# A minibinder for a Staphylococcus aureus sortase domain

The binder covers a surface of strands, flanked by short helices and loops, on a sortase domain-containing protein from Staphylococcus aureus. This surface offers exposed backbone, hydrophobic side chains and a few charges. All structures and binding outcomes here are predictions, with no experimental measurements behind them.

Target sequence: MCIRDSHNTILYGHHVGDNTMFDVLEDYLKQSFYEKHKIIEFDNKYGKYQLQVFSAYKTTTKDNYIRTDFENDQDYQQFLDETKRKSVINSDVNVTVKDKIMTLSTCEDAYSETTKRIVVVAKIIKVS

Starting binder, 67 residues: SLEELLRRFRDRGGAVFYAERDGRRYIFFLFPGDGGRPRLYAVQQEEDENEEEFEARAARLLERLLQ

Modelled complex:
Amino acid sequence: MCIRDSHNTILYGHHVGDNTMFDVLEDYLKQSFYEKHKIIEFDNKYGKYQLQVFSAYKTTTKDNYIRTDFENDQDYQQFLDETKRKSVINSDVNVTVKDKIMTLSTCEDAYSETTKRIVVVAKIIKVS
Amino acid sequence: SLEELLRRFRDRGGAVFYAERDGRRYIFFLFPGDGGRPRLYAVQQEEDENEEEFEARAARLLERLLQ
Repeated sequence: MCIRDSHNTILYGHHVGDNTMFDVLEDYLKQSFYEKHKIIEFDNKYGKYQLQVFSAYKTTTKDNYIRTDFENDQDYQQFLDETKRKSVINSDVNVTVKDKIMTLSTCEDAYSETTKRIVVVAKIIKVS
Repeated sequence: SLEELLRRFRDRGGAVFYAERDGRRYIFFLFPGDGGRPRLYAVQQEEDENEEEFEARAARLLERLLQ
């Protein structure tokens, strides 16, 4: 995965057995949990990164299209504004069109239109 | 097996995510952090790696992380 090639890198959750492994995503919907877990350390073979969480929201619509490509800065800014607006947690993380983000989502698979989907979005910072 | 390791990981509060881009698969392990910050690890399928080799390498990483 190349973080440099996409404004928004999307990760979809994986089920183990009949239970979801998404309790941590649901926890981010709580302000008190968010306040203690604002930063996720992210290490890969290319470097060390920090993910600064700025949005956590829930949706019940079948329309779960999450964009990864944008025509221009204005298009991306509108997406960022909408992402912040959907959030049920308050965040002081500053995100601009020059930033890349990562989206952690519950499963991508299609359910009924009322299937719950939890989304957590973070700004990506390279620290070394 | 990877499935058994994933169950142990879940029991410790961990989460697993996947992504696919340009025909390559990725597995991510999110550790919730016990007194520290949560940590996310990524395993990228390599160009000449089949699914069995990829899963084996991801399982070895997860096993090391679970200690």

Binder strand 1 pairs with the target backbone at Y12 and H14, and strand 3 pairs at E41 and D43, with strand 2 between them. Each variant is built on the running best and compared with it.

## The margins and strand 1

The opening variant substitutes L to M at position 6 and P to L at position 32. Binder L6, in helix 1, rests on target V16, while P32, in strand 2, only grazes target H37. Against the target, the pair makes for a better predicted binder and becomes the running best. M6 has no steady contact, but L32 packs on target V24 and F33, and binder L30 gains target I40. Better hydrophobic coverage may outweigh the contacts lost around target H14 and M21, though neither substitution is tested alone.

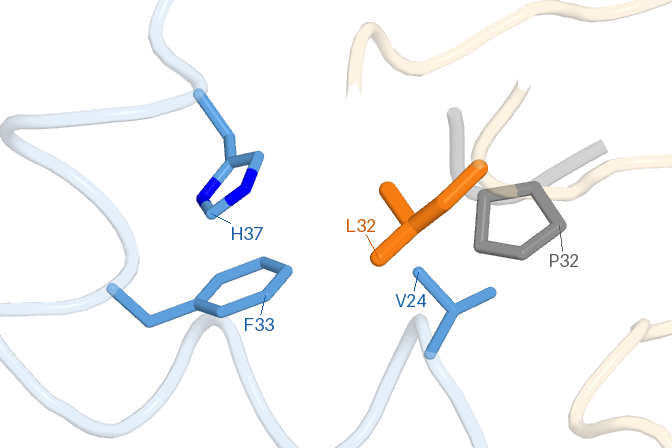
P to L at position 32 near target V24, F33 and H37, with the old side chain gray, the new one orange and target residues blue. Only one of the repeated predictions is pictured each time, with dashes for its possible hydrogen bonds; the text goes by what most predictions agree on, which may be fewer bonds.

Next come R to A at position 21 and P to V at position 38. In strand 1, R21 forms a salt bridge with target D5; in strand 3, P38 touches target H37 and I40 and bonds to the E41 backbone. The pair leaves predicted affinity about as is and is not kept. The bridge goes, and V38 adds target V24 and Y28 while binder L32 loses V24 and F33, so gains and losses may cancel.

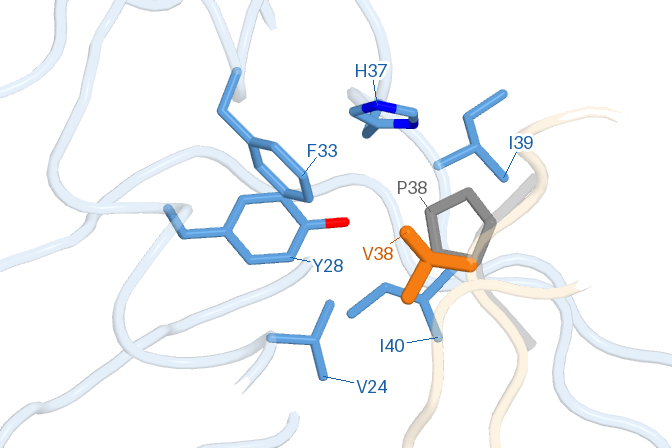
P to V at position 38, with target V24, Y28, F33, H37 and I40.

F to W at position 17 enlarges a strand 1 ring that sits against target L11, Y12, G13, L25 and L104. With this substitution, the complex is expected to be far less stable. W17 no longer reaches L25 or L104, and binder Y18 loses its backbone bond to target Y12. The indole seems too bulky to settle into the pocket.

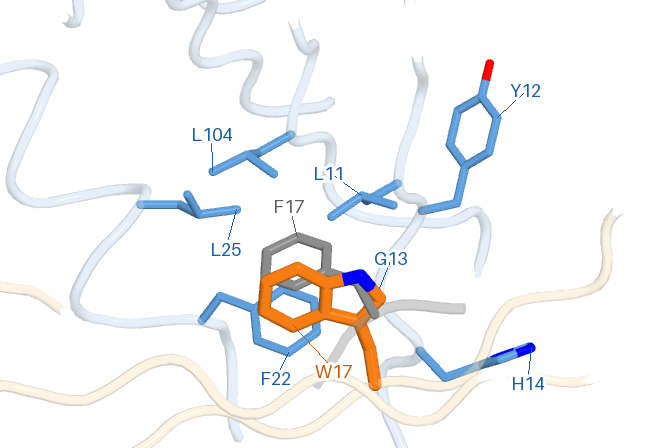
F to W at position 17, with target L11, Y12, G13, L25 and L104.

## Strand 3 and the central pocket

Both L to M at position 40 and A to V at position 42 change residues lying on target F42; L40 also bonds to the target backbone at E41 and D43. After these substitutions, the binder is predicted to bind about as before, so the running best stands. M40 reaches target L11 and M102 but drops the D43 bond, and V42 adds target N44. The extra packing brings no evident net benefit.

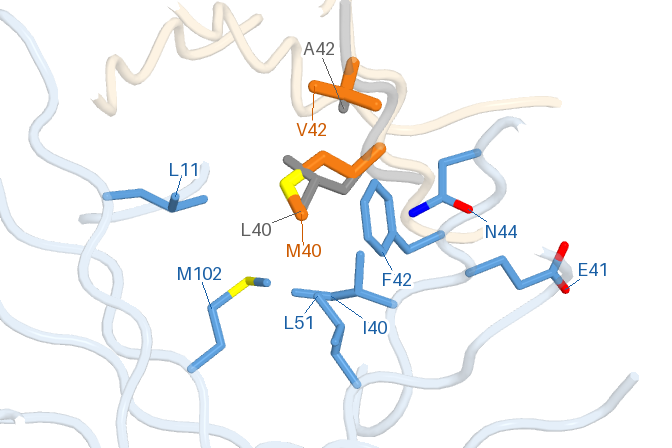
L to M at position 40 and A to V at position 42, with target L11, F42, N44 and M102.

Another variant pairs F to Y at position 17, in the leucine-lined pocket, with R to V at position 39, where arginine forms a salt bridge with target E41. The predicted result is a far worse binder. Y17 keeps the pocket contacts and hydrogen-bonds to target D23, while V39 touches E41 without any charge pairing. A hydroxyl in a greasy pocket, the missing bridge, or both could be responsible.

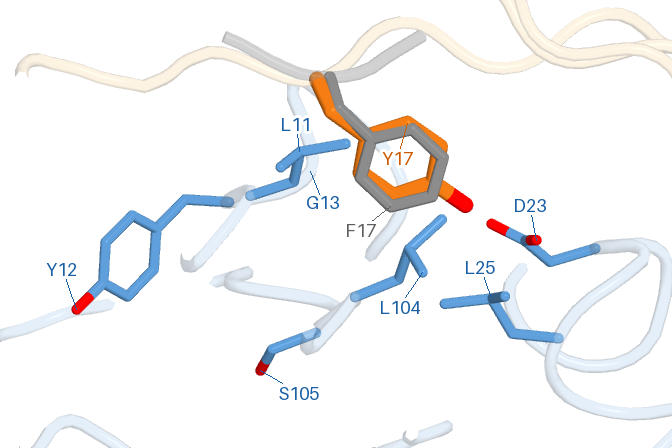
F to Y at position 17, with target L11, D23, L25 and L104.

V to P at position 16 alters a strand 1 residue that now only brushes target G13 and H14. It makes for a worse predicted binder. P16 is just as marginal, and binder E46 loses its salt bridge with target K45. Local contacts explain little, but proline lacks an amide hydrogen and may distort the strand.

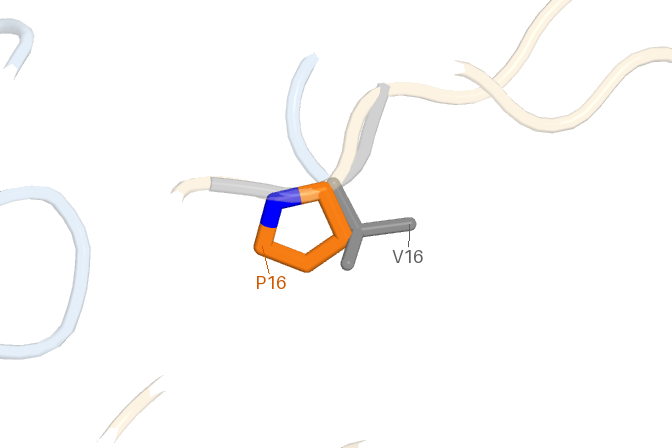
V to P at position 16, with no target residue close enough to draw.

## The helix-side patch and the sheet face

P to M at position 38 places a flexible chain where proline meets target H37 and I40. Predicted affinity stays about the same, and the substitution is set aside. M38 gains target V24 and F33 just as binder L32 loses them, suggesting that the two positions compete for one patch.

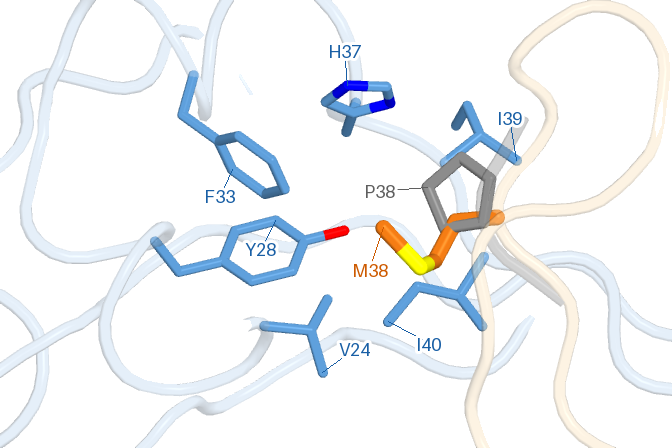
P to M at position 38, with target V24, F33, H37 and I40.

L to V at position 30 shortens a strand 2 side chain that covers target V24 and I40. Assuming the binder acquires it, the modelled complex is far less stable. No reliable binding arrangement emerges, so there are no new contacts to read. Leucine's reach and shape may be needed to seat the sheet.

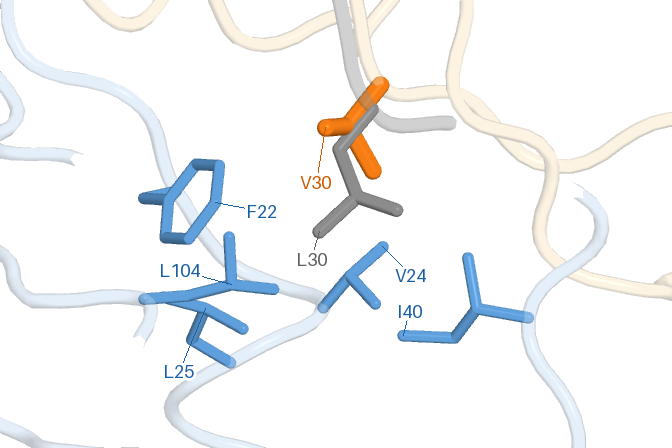
L to V at position 30, with target F22, V24, L25, I40 and L104.

The next variant combines Y to F at position 18 with F to M at position 28. Y18 pairs with the backbone of target Y12, and F28, in strand 2, covers target M1, L11 and F42. After both changes, the binder is predicted to bind more loosely. F18 keeps the pairing and adds target H14, whereas M28 loses target M1. Giving up the broad ring at 28 is a plausible cause, though not an isolated one.

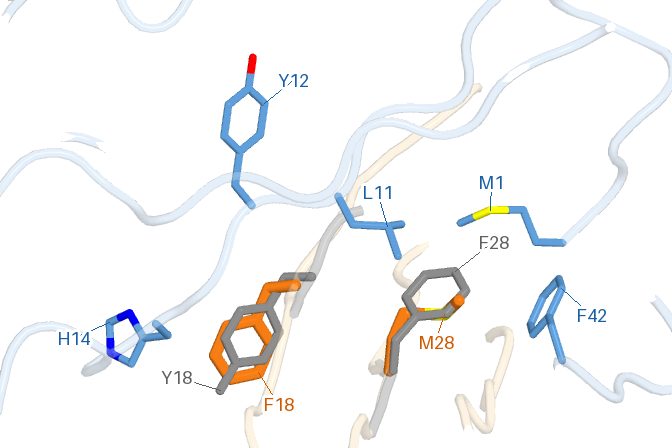
F to M at position 28 and Y to F at position 18, with target M1, L11, Y12, H14 and F42.

D to E at position 11 comes with L to P at position 40. D11, in helix 1, skims target M21, while L40 pairs with the target's E41–D43 strand and lies on F42. This is expected to be a far worse binder. It docks differently, leaving P40 only loosely near target Y12 and M21. Proline cannot donate a backbone hydrogen bond, which may undo the pairing, although the change at 11 could contribute.

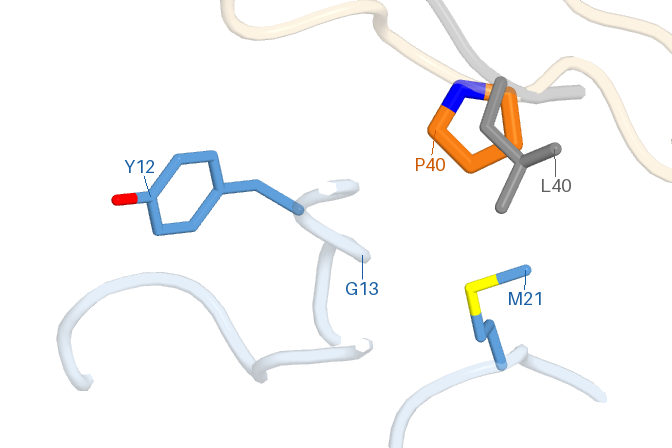
L to P at position 40, with target Y12, G13 and M21 and the earlier binder superimposed.

L to M at position 30 straightens the branched side chain over target V24 and I40. Against the target, it makes for a worse predicted binder. M30 retains both contacts, but binder L32 slips off target F33. Taken with the valine result, this suggests that leucine's particular shape matters as well as its hydrophobicity.

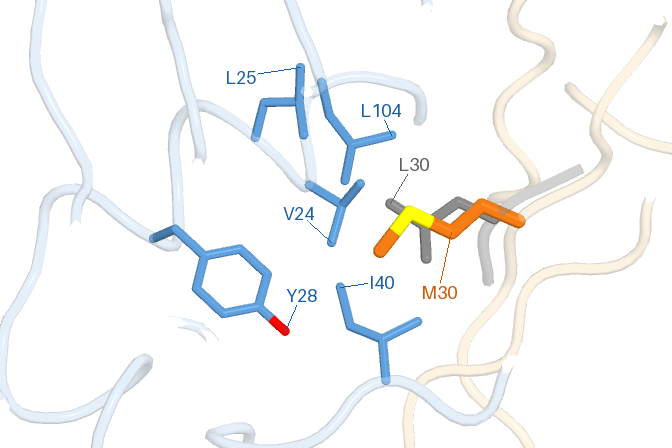
L to M at position 30, with target V24, L25, Y28, I40 and L104.

## The outer loop and the strand edges

E to W at position 46 replaces a loop residue that forms a salt bridge with target K45. Predicted affinity is essentially unchanged, and the running best stays. W46 finds no lasting partner, so this peripheral bridge appears dispensable.

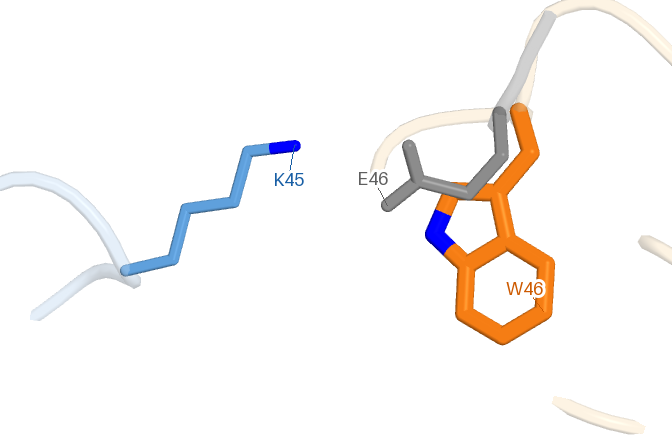
E to W at position 46, with target K45.

Y to W at position 18 and L to M at position 40 alter residues paired with the target backbone, at Y12 and at E41 and D43 respectively. The complex is expected to be about as stable as before, and neither is kept. The backbone bonds survive, W18 adds target H14, and M40 adds target L11 and M102. The pairing may matter more here than added side-chain contact.

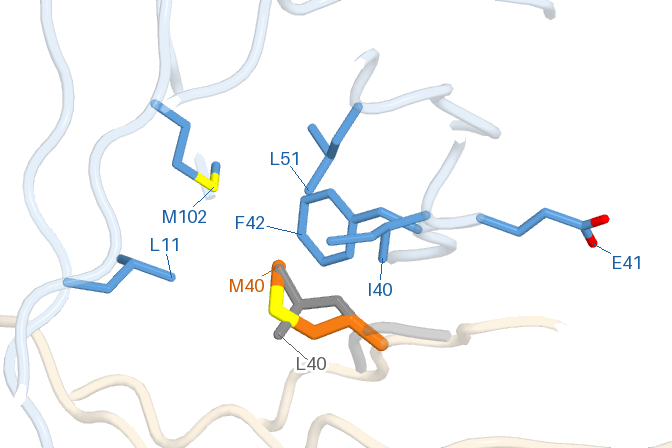
L to M at position 40, with target L11, E41, F42 and M102.

Y to F at position 18, beside target Y12, returns with L to Y at position 32, where leucine covers target V24 and F33. After these substitutions, the binder is predicted to bind far more loosely. Both new residues keep the old contacts, but binder G36 loses its bond to target H37, and binder R24 nears the like-charged target K45. Tyrosine may crowd the patch, though F18 appears only in variants predicted to be weaker and cannot be cleared.

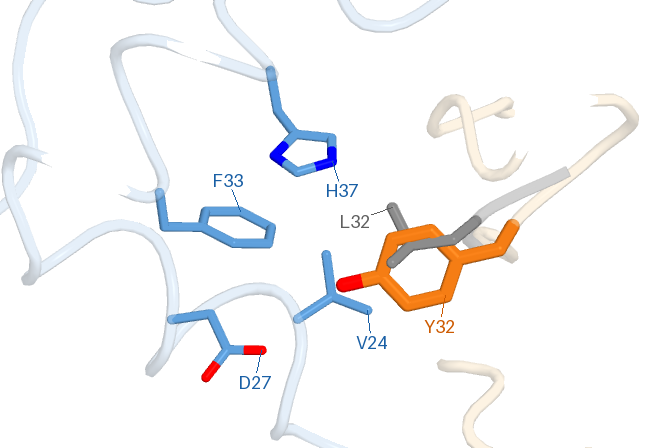
L to Y at position 32, with target V24, D27, F33 and H37.

## The target's N-terminal corner and the flanking strands

A to M at position 19 lengthens a strand 1 side chain that scarcely reaches target M1, I10 and L11. This is expected to be a better binder, and it becomes the running best. M19 packs on target M1 and L11, and binder R21 gains a hydrogen bond to the backbone of target C2, while the bridge to target K45 lapses. Methionine likely fills hydrophobic space that alanine leaves empty.

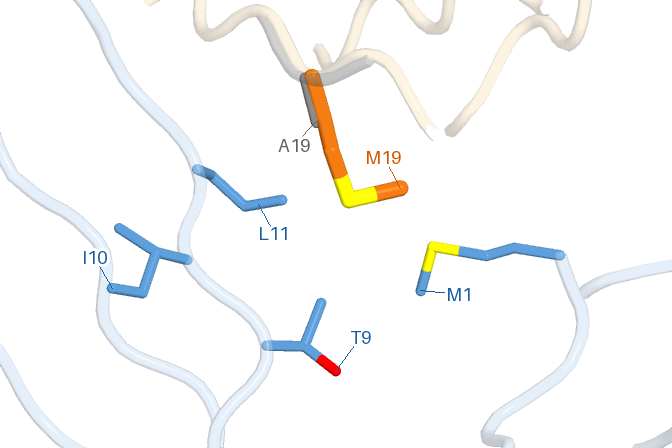
A to M at position 19, with target M1, T9, I10 and L11.

F to Q at position 28 puts a polar amide in place of the ring on target M1, L11 and F42. It makes for a worse predicted binder. Q28 holds only L11, and binder R21 approaches the like-charged target R4. As with methionine here, a narrower side chain seems to leave part of the patch uncovered.

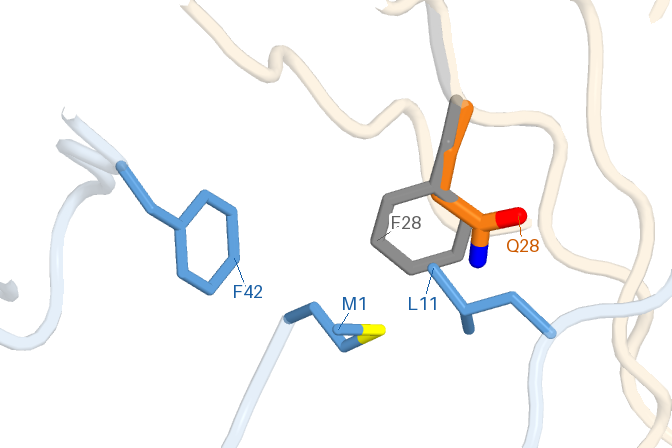
F to Q at position 28, with target M1, L11 and F42.

R to Q at position 10 accompanies P to M at position 38. R10, in helix 1, has no steady partner, and P38 touches target H37 and I40. Predicted affinity remains about level, so the pair is not adopted. Q10 bonds to the target backbone at H14 and V16, while M38 again takes target V24 and F33 from binder L32. Binder G13 also loses its backbone bond to V24, perhaps offsetting the gains.

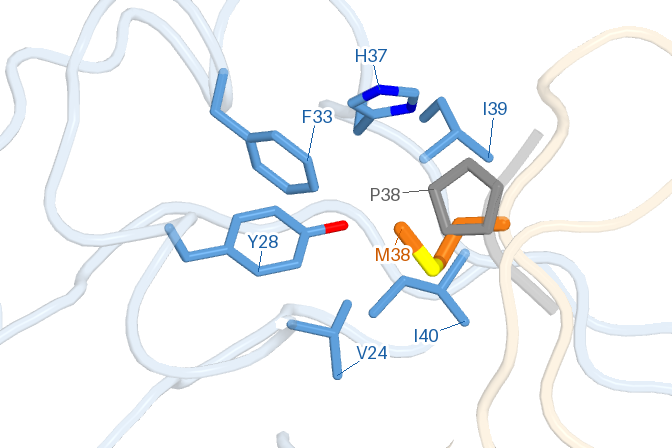
P to M at position 38, with target V24, F33, H37 and I40.

L to E at position 30 and R to L at position 39 change the residue covering target V24 and I40 and the one bridging to target E41. With both, the complex is expected to be less stable. The binder adopts another orientation, with E30 against target M1 and L11 and L39 without a steady contact. Burying a carboxylate on the original patch would be costly, but the lost bridge may also count.

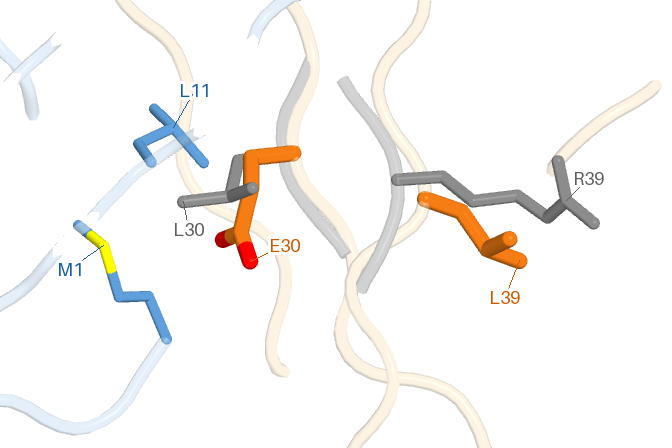
L to E at position 30 and R to L at position 39, with target M1 and L11 and the earlier binder superimposed.

P to M at position 38 is also tried with L to M at position 40. The old residues touch target H37, I40 and F42, and both bond to the E41 backbone. The binder is predicted to bind about as before, leaving the running best in place. M38 adds target V24, Y28 and F33, and M40 adds target L11 and M102. Binder L32 is displaced once more, so part of the apparent gain is probably an exchange.

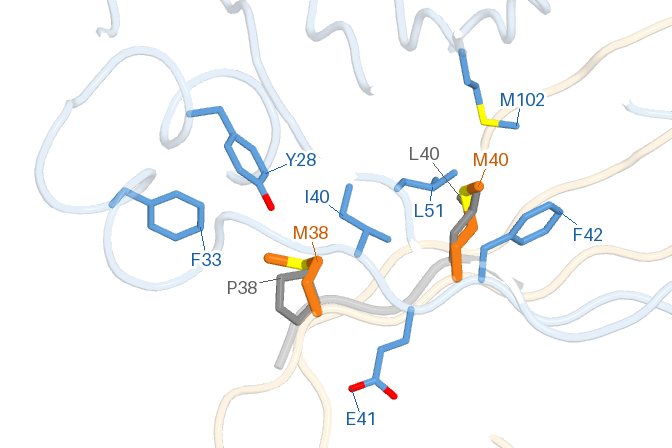
L to M at position 40 and P to M at position 38, with target Y28, F33, I40, F42 and M102.

## The whole interface

The overall best carries L to M at position 6, P to L at position 32 and A to M at position 19. It is predicted to bind far better than the start, with a confidently modelled interface.

Final binder: SLEELMRRFRDRGGAVFYMERDGRRYIFFLFLGDGGRPRLYAVQQEEDENEEEFEARAARLLERLLQ

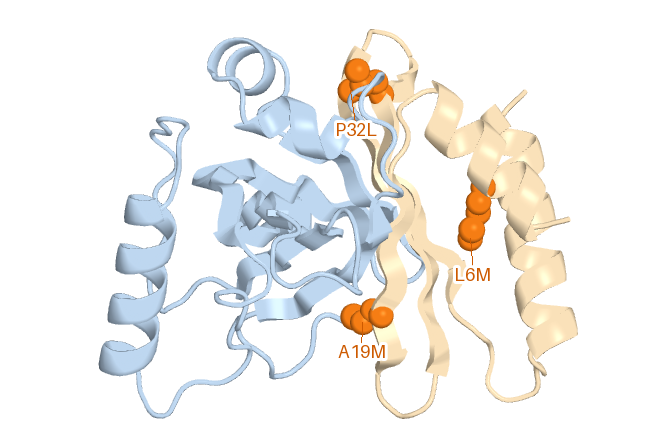
The final complex, with the target pale blue, the binder pale orange and side chains that differ from the start as orange spheres.

The predictions favor a hydrophobic sheet face held by backbone pairing at both edges. Binder F17 suits the pocket of target L11, L25 and L104, and L30 suits target V24 and I40. A broad ring at binder position 28 and a long hydrophobic chain at 19 share target M1 and L11. Leucine at 32 covers target V24 and F33, although its benefit is seen only alongside M6.

They also favor keeping binder positions 18, 38 and 40 paired with target Y12 and E41. Binder R39 opposite E41 is worth retaining, though its contribution is never isolated. Larger side chains at binder positions 38, 40, 42 and 46 show no predicted gain. The changes to avoid are proline at 16 or 40, a larger or more polar ring at 17, tyrosine at 32 together with phenylalanine at 18, loss of the ring at 28, and any of the tested replacements for leucine at 30.